Mutating a nanobody against a bacterial outer membrane beta-barrel protein

The target is a bacterial outer membrane protein beta-barrel domain-containing protein.

Target sequence: MKKLLFIAMVAFGLTANAQEEKGGFEKQDLYITGTAGYSQRSVGGVDTDDTVFTFSPSVGYFITDNIALELGVGFGSSKRNQGLGEVKTNSFDINLGGNYFFTPKKDFSFMVGAGLSYGKRSAKQGAVKGPDYNTFGFVIAPGVNYFISESFALRASVGALSYTNVKADVSGAKSNSSFDFNLDFSDINFGLTYKF

Starting nanobody, numbered sequentially along its chain: QLQLVESGGGLVQAGGSMRLSCAASGTIDDYIMGWHRQAPGKQRELVARIYDDDTDYDDSVKGRFTISRDNTKNTVYLQMNSLKVEDTAVYYCAAGNVYDDYYEGDVFAYWGQGTQVTVSS

All structures and binding effects described here are computed, not measured.

1. The first variant changes the binder's aspartate 56 to glycine in CDR2 and glycine 105 to glutamine in CDR3. It ranks higher than the starting design and becomes the baseline. Asp56 lies against target Lys129 and hydrogen bonds to its backbone, whereas Gly56 only grazes that loop. Gln105 gains a hydrogen bond to target Arg80 through its own backbone. Shedding a carboxylate that is costly to desolvate may help, but neither mutation can be credited separately.

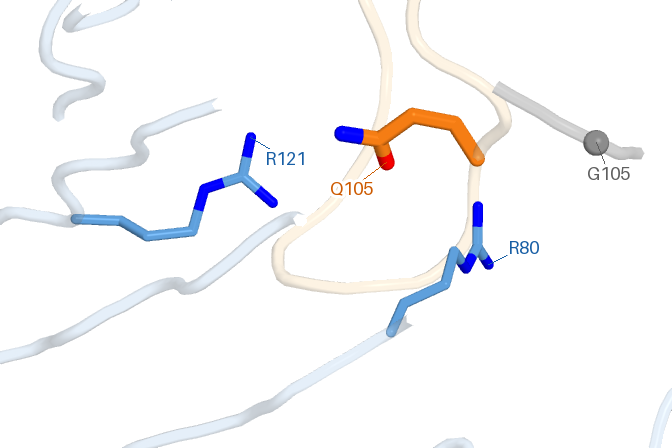
Glycine 105 to glutamine near target Arg80 and Arg121, with the old binder laid onto the new pose, the old residue gray, the new one orange and the target's residues blue. Dashes in these pictures mark polar contacts in a single prediction; the description keeps to bonds found in a majority of the models.

2. Changing tyrosine 102 to aspartate and glutamine 105 to serine, both in CDR3, leaves computed binding about level. Position 102 loses its packing against target Arg121, and position 105 its hydrogen bond to target Arg80. The pose shifts, giving binder Glu104 a salt bridge with that same Arg80 but placing it near the like charge of target Asp50. Gains and losses plausibly cancel, and the baseline stays.

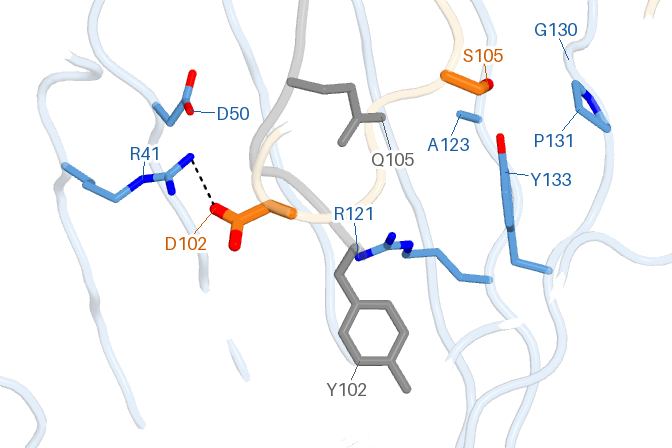
Tyrosine 102 to aspartate and glutamine 105 to serine, with target Arg41, Asp50, Arg121, Ala123 and Tyr133.

3. Mutating aspartate 54 to tyrosine in CDR2 is predicted to impair binding severely. In the baseline, Asp54 rests against Val170 in a target loop. The variant cannot be placed reliably on the target, so there are no new contacts to interpret. Either the added bulk or the missing charge could be responsible. Asp54 is kept.

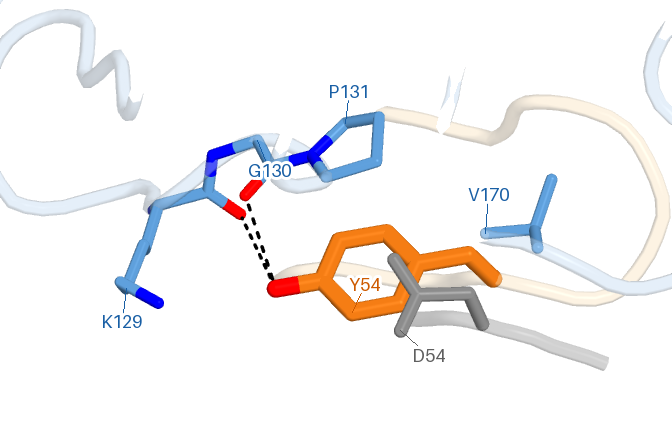
Aspartate 54 to tyrosine, with target Lys129, Gly130, Pro131 and Val170.

4. With aspartate 30 to tryptophan in CDR1, the design ranks far lower. Asp30 forms a salt bridge with target Lys174, which a large, neutral indole cannot reproduce. No trustworthy pose emerges for the variant, so the lost charge pair is a likely explanation rather than a demonstrated one. The mutation is dropped.

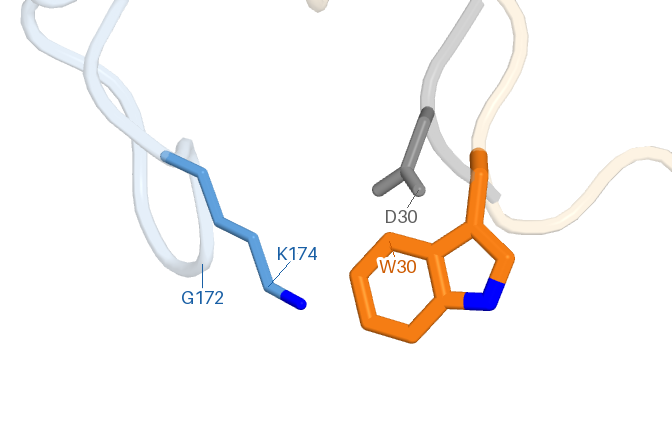
Aspartate 30 to tryptophan beside target Gly172 and Lys174.

5. Tyrosine 99 to phenylalanine, paired in CDR3 with tyrosine 102 to aspartate, makes little difference to the ranking. Tyr99 lies against target Lys174 and Asn176. Phe99, lacking the hydroxyl, meets target Val166, Lys167 and Asn176, and its backbone hydrogen bonds to the last of these. Asp102 again gives up target Arg121, while binder Asp30 adds packing against target Lys174. The ring at 102 appears dispensable, but neither mutation is adopted.

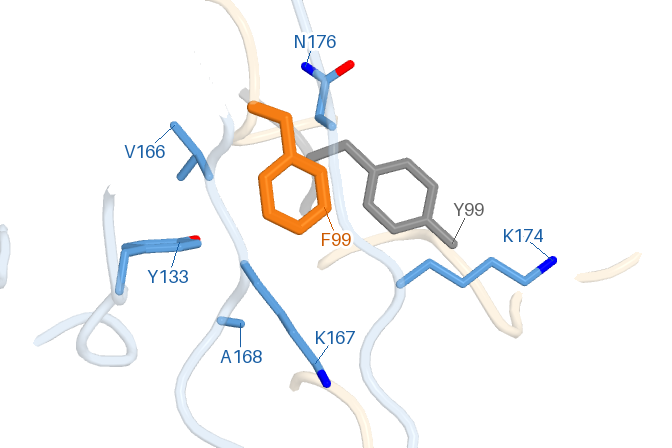
Tyrosine 99 to phenylalanine among target Val166, Lys167, Lys174 and Asn176.

6. Next comes aspartate 106 to leucine in CDR3, and computed binding goes up. Asp106 only brushes target Arg80 and Gln82. In a shifted pose, Leu106 settles against target Val87, Ala123, Lys124, Gln125 and Gly130, and the binder's framework Asp59 reaches target Ala127. The valine, the alanine and the aliphatic stems of their neighbours offer a surface that probably suits a hydrophobic side chain better than a carboxylate, which prefers to stay in water. Leu106 joins the baseline.

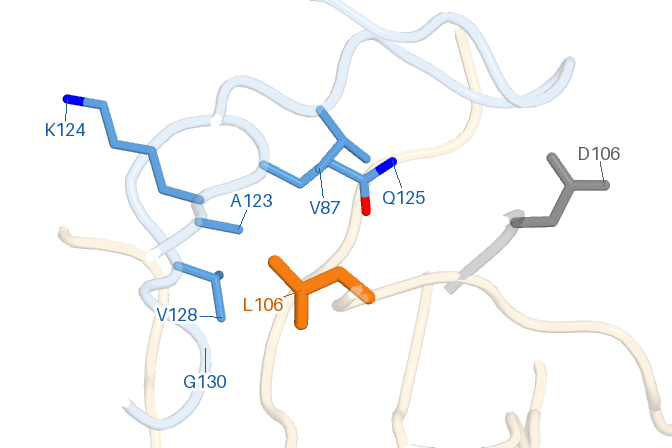
Aspartate 106 to leucine, with the old binder laid onto the new pose near target Val87, Ala123, Lys124, Gln125 and Gly130.

7. Changing aspartate 54 to asparagine sends computed binding sharply down. Asn54 still rests on target Val170, and the only contact lost is between binder Tyr51 and target Ala168, which hardly explains so large an effect. Asparagine has nearly the shape of aspartate without its charge. Taken with the tyrosine variant, this suggests that the negative charge matters, perhaps through longer-range attraction to lysines in the target's loops. The baseline retains Asp54.

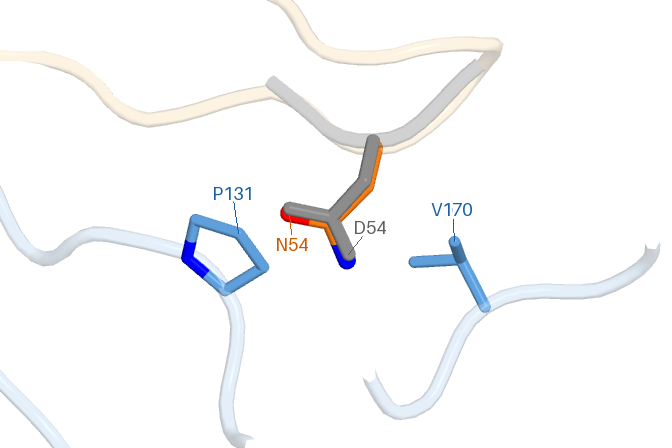
Aspartate 54 to asparagine beside target Pro131 and Val170.

8. The CDR2 mutation of tyrosine 57 to phenylalanine has essentially no predicted effect on binding. Either ring makes only glancing contact with target Ala127 and Val128, so the hydroxyl seems to have little to do at the interface. Elsewhere, the backbone of binder Tyr102 gains a hydrogen bond to target Arg121 without lifting the rank. The baseline is unchanged.

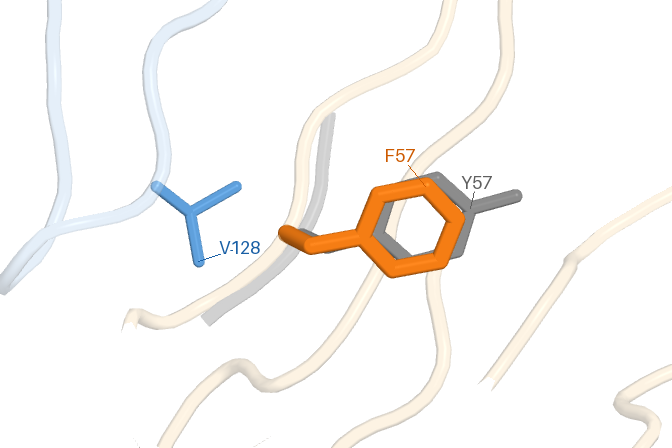
Tyrosine 57 to phenylalanine near target Val128.

9. A variant combining tyrosine 99 to leucine and glutamate 104 to glutamine in CDR3 ranks alongside the baseline. Tyr99 now hydrogen bonds to the backbone of target Ala168 and Lys174. Leucine's side chain cannot do this, but it still touches that lysine, and its backbone bonds to target Asn176. Added packing by binder Asp30 and Tyr51 may compensate. Glu104 scarcely reaches target Arg80, so little is lost when Gln104 finds no stable partner. Neither mutation is carried forward.

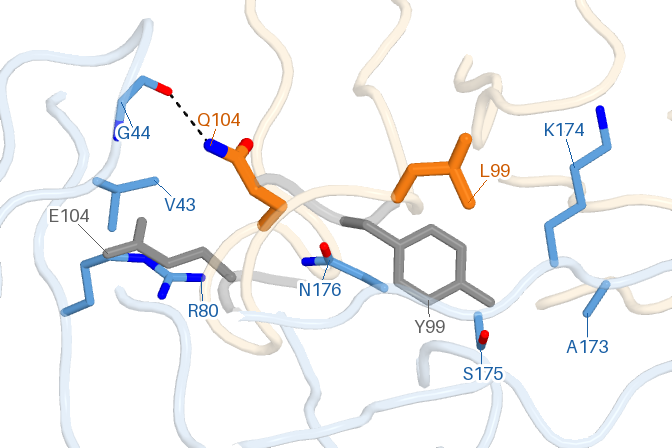
Tyrosine 99 to leucine and glutamate 104 to glutamine, with target Val43, Arg80, Lys174 and Asn176.

10. With valine 98 to leucine and glutamate 104 to aspartate, both in CDR3, computed binding holds steady. Leu98 keeps the backbone hydrogen bond to target Tyr133 and adds packing against that ring and target Ala168. Asp104 forms a salt bridge with target Arg80. However, binder Arg49 loses its hydrogen bond to target Gly130, and binder Tyr51 leaves target Ala168. The new contacts seem to be paid for with old ones, and the baseline stands.

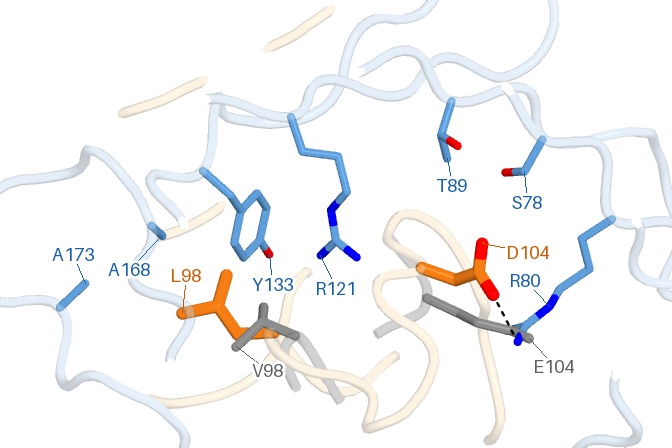
Glutamate 104 to aspartate and valine 98 to leucine, with target Arg80, Arg121, Tyr133 and Ala168.

11. Arginine 49 to tryptophan in CDR2, together with tyrosine 103 to glutamine in CDR3, is predicted to impair binding greatly. Arg49 hydrogen bonds to the backbone of target Lys129 and Gly130. Trp49 still covers this loop but keeps only the first bond, and binder Asp59 loses target Ala127. Position 103 touches target Val166 either way. An indole has one hydrogen bond donor where a guanidinium has several and a positive charge, which points to position 49, although the pair does not isolate it. Both mutations are discarded.

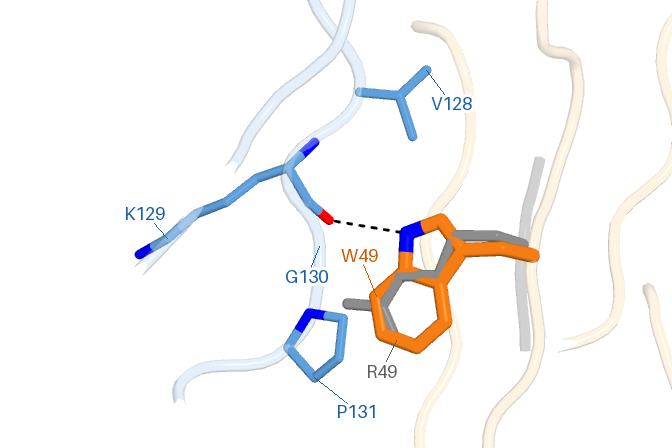
Arginine 49 to tryptophan against target Val128, Lys129, Gly130 and Pro131.

12. Pairing valine 98 to leucine with tyrosine 99 to phenylalanine leaves the rank about where it is. Leu98 now touches target Pro131 and loses the backbone bond to target Tyr133. Phe99 exchanges tyrosine's hydrogen bonds for nonpolar contact with target Tyr133, Val166 and Ala168. Elsewhere, binder Asp100 gains a salt bridge with target Arg80, while binder Arg49 loses its bond to target Gly130. CDR3 appears to have several comparable arrangements, and the baseline remains.

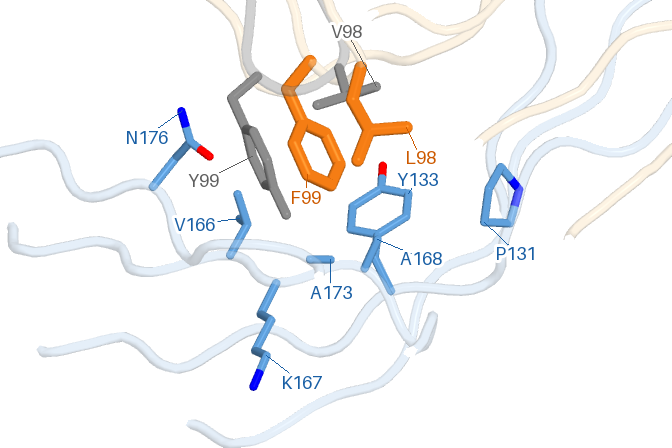
Tyrosine 99 to phenylalanine and valine 98 to leucine among target Pro131, Tyr133, Val166 and Ala168.

13. The variant carrying arginine 49 to lysine and aspartate 58 to glutamate, both in CDR2, ranks far lower. Both charges are preserved, yet no dependable pose results. Asp58 is only marginally in contact with target Ala127 and Val128, so suspicion falls on Arg49, whose forked guanidinium can span neighbouring backbone carbonyls more readily than lysine's amine. That inference agrees with the tryptophan variant, though a role for Glu58 cannot be excluded. Neither mutation is kept.

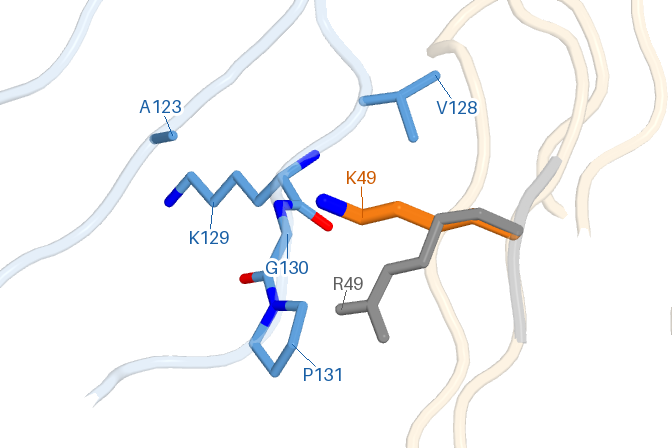
Arginine 49 to lysine, with the variant laid onto the earlier design's pose near target Lys129, Gly130 and Pro131.

14. Mutating aspartate 52 to isoleucine in CDR2 and glutamine 105 to glycine in CDR3 is predicted to improve binding. Asp52 touches only target Val170, whereas Ile52 extends across target Val170, Gly172 and Ala173, and binder Tyr51 also reaches that alanine. These small, uncharged residues plausibly suit a branched hydrocarbon better than an acid. Gly105 gives up glutamine's hydrogen bond to the backbone of target Ala123 and most of its packing, but may let CDR3 settle more freely. The two effects cannot be separated, and both mutations enter the baseline.

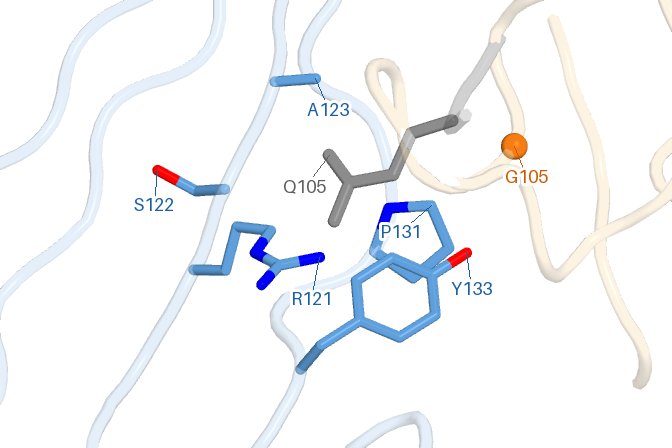
Glutamine 105 to glycine near target Arg121, Ala123 and Tyr133.

15. With aspartate 54 to tryptophan in CDR2 and aspartate 101 to tyrosine in CDR3, computed binding goes down. Trp54 spreads from target Val170 onto Lys129, Gly130 and Pro131. Tyr101, replacing a residue that hardly meets the target, engages target Val87, Ala123, Lys124 and Gln125. But the pose shifts, and binder Arg49 loses both hydrogen bonds to the target backbone. The extra packing apparently cannot repay that loss and the missing charge at 54, so the variant is set aside.

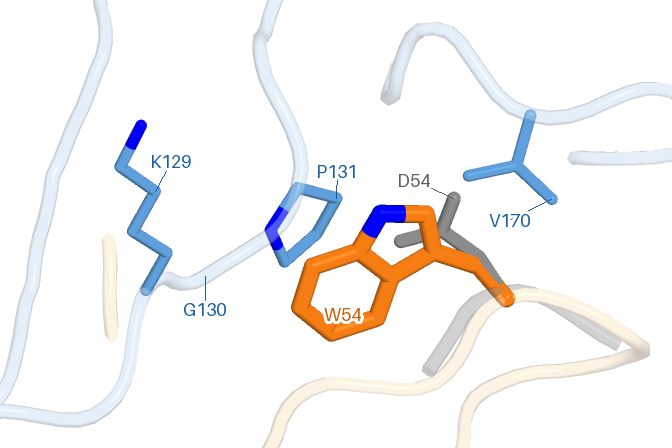
Aspartate 54 to tryptophan, with target Lys129, Gly130, Pro131 and Val170.

16. Tyrosine 102 to aspartate plus glutamate 104 to aspartate produces no clear change in predicted binding. Position 102 trades packing against target Val52 for a salt bridge with target Arg41 and a backbone hydrogen bond to target Arg121. Glu104, which in this baseline pairs with that Arg121 and contacts target Tyr133, gives way to an aspartate paired with target Arg80. These strand arginines seem to offer acidic side chains interchangeable partners. The baseline is retained.

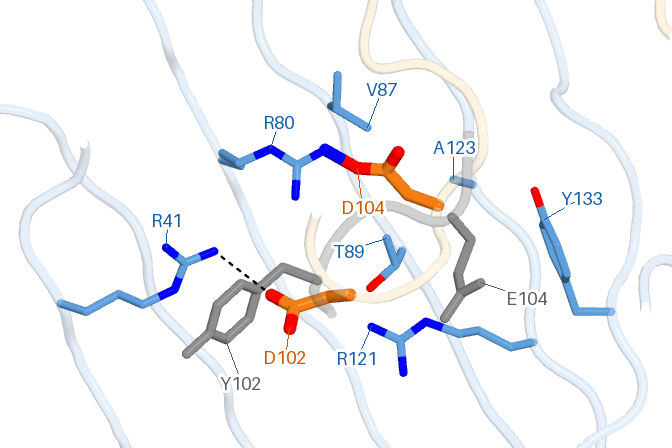
Glutamate 104 to aspartate and tyrosine 102 to aspartate among target Arg41, Arg80, Arg121 and Tyr133.

17. Changing glycine 105 to tyrosine and leucine 106 to glutamine gives a design that ranks about the same. Gln106 loses leucine's packing and merely skims target Gly130, Pro131 and Tyr133. Tyr105, however, lies against target Arg80 and Val87, taking over part of the surface that Leu106 covered. The ring may compensate for the leucine, or some of leucine's earlier benefit may come simply from removing aspartate's charge. The baseline keeps Gly105 and Leu106.

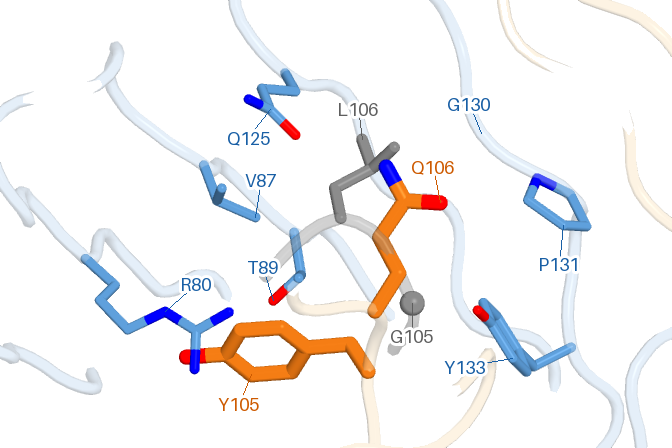
Leucine 106 to glutamine and glycine 105 to tyrosine, with target Arg80, Val87, Gly130 and Tyr133.

18. Aspartate 101 to serine leaves computed binding essentially unchanged. Asp101 makes only slight contact with target Arg121, without a salt bridge, and Ser101 has no consistent partner. Exchanging one small polar side chain for another at the edge of the interface probably alters little, and the mutation is not adopted.

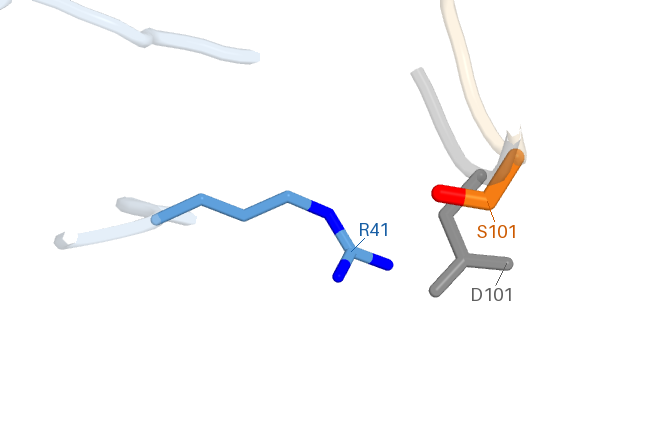
Aspartate 101 to serine, shown with target Arg41.

The best design overall is variant 14, which ranks far higher than the start and has an interface predicted with moderate confidence. It carries aspartate 52 to isoleucine, aspartate 56 to glycine and aspartate 106 to leucine, with position 105 back at its original glycine.

Final sequence: QLQLVESGGGLVQAGGSMRLSCAASGTIDDYIMGWHRQAPGKQRELVARIYIDDTGYDDSVKGRFTISRDNTKNTVYLQMNSLKVEDTAVYYCAAGNVYDDYYEGLVFAYWGQGTQVTVSS

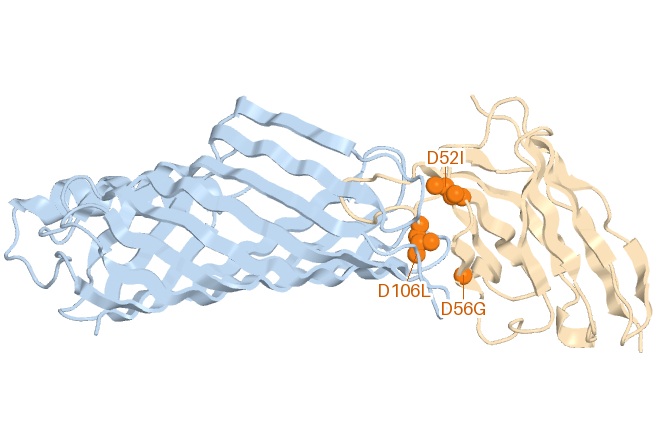
The whole final complex, with the target pale blue, the binder pale orange and the side chains that differ from the start as orange spheres.

The predictions favor a binder that holds two target loops with specific polar side chains. Binder Arg49 hydrogen bonds to the backbone of target Lys129 and Gly130, binder Asp30 pairs with target Lys174, and binder Asp54 sits beside target Val170. Every variant that replaces one of these ranks lower. The evidence is cleanest at position 54, where even asparagine alone is very costly, while Arg49 is only ever changed alongside another residue.

Around these anchors, the predictions favor aliphatic side chains over acids at two sites: leucine at binder position 106 against target Val87 and Ala123 and, less certainly, isoleucine at 52 against target Val170 and Ala173. Glycine at 56 accompanies a gain but is never tested alone. Binder Tyr99 makes broad contact, yet phenylalanine and leucine are tolerated there in paired mutations, as are the changes tried at 57, 98, 102 and 104, and serine at 101. Binder Ile32, Tyr51 and the framework residues Arg44, Leu46 and Trp111 supply further modelled packing, whose importance is untested.

The changes to avoid are substitutions at the anchors, however conservative they look, and bulky rings that gain contact while pulling binder Arg49 from its hydrogen bonds to the target loop.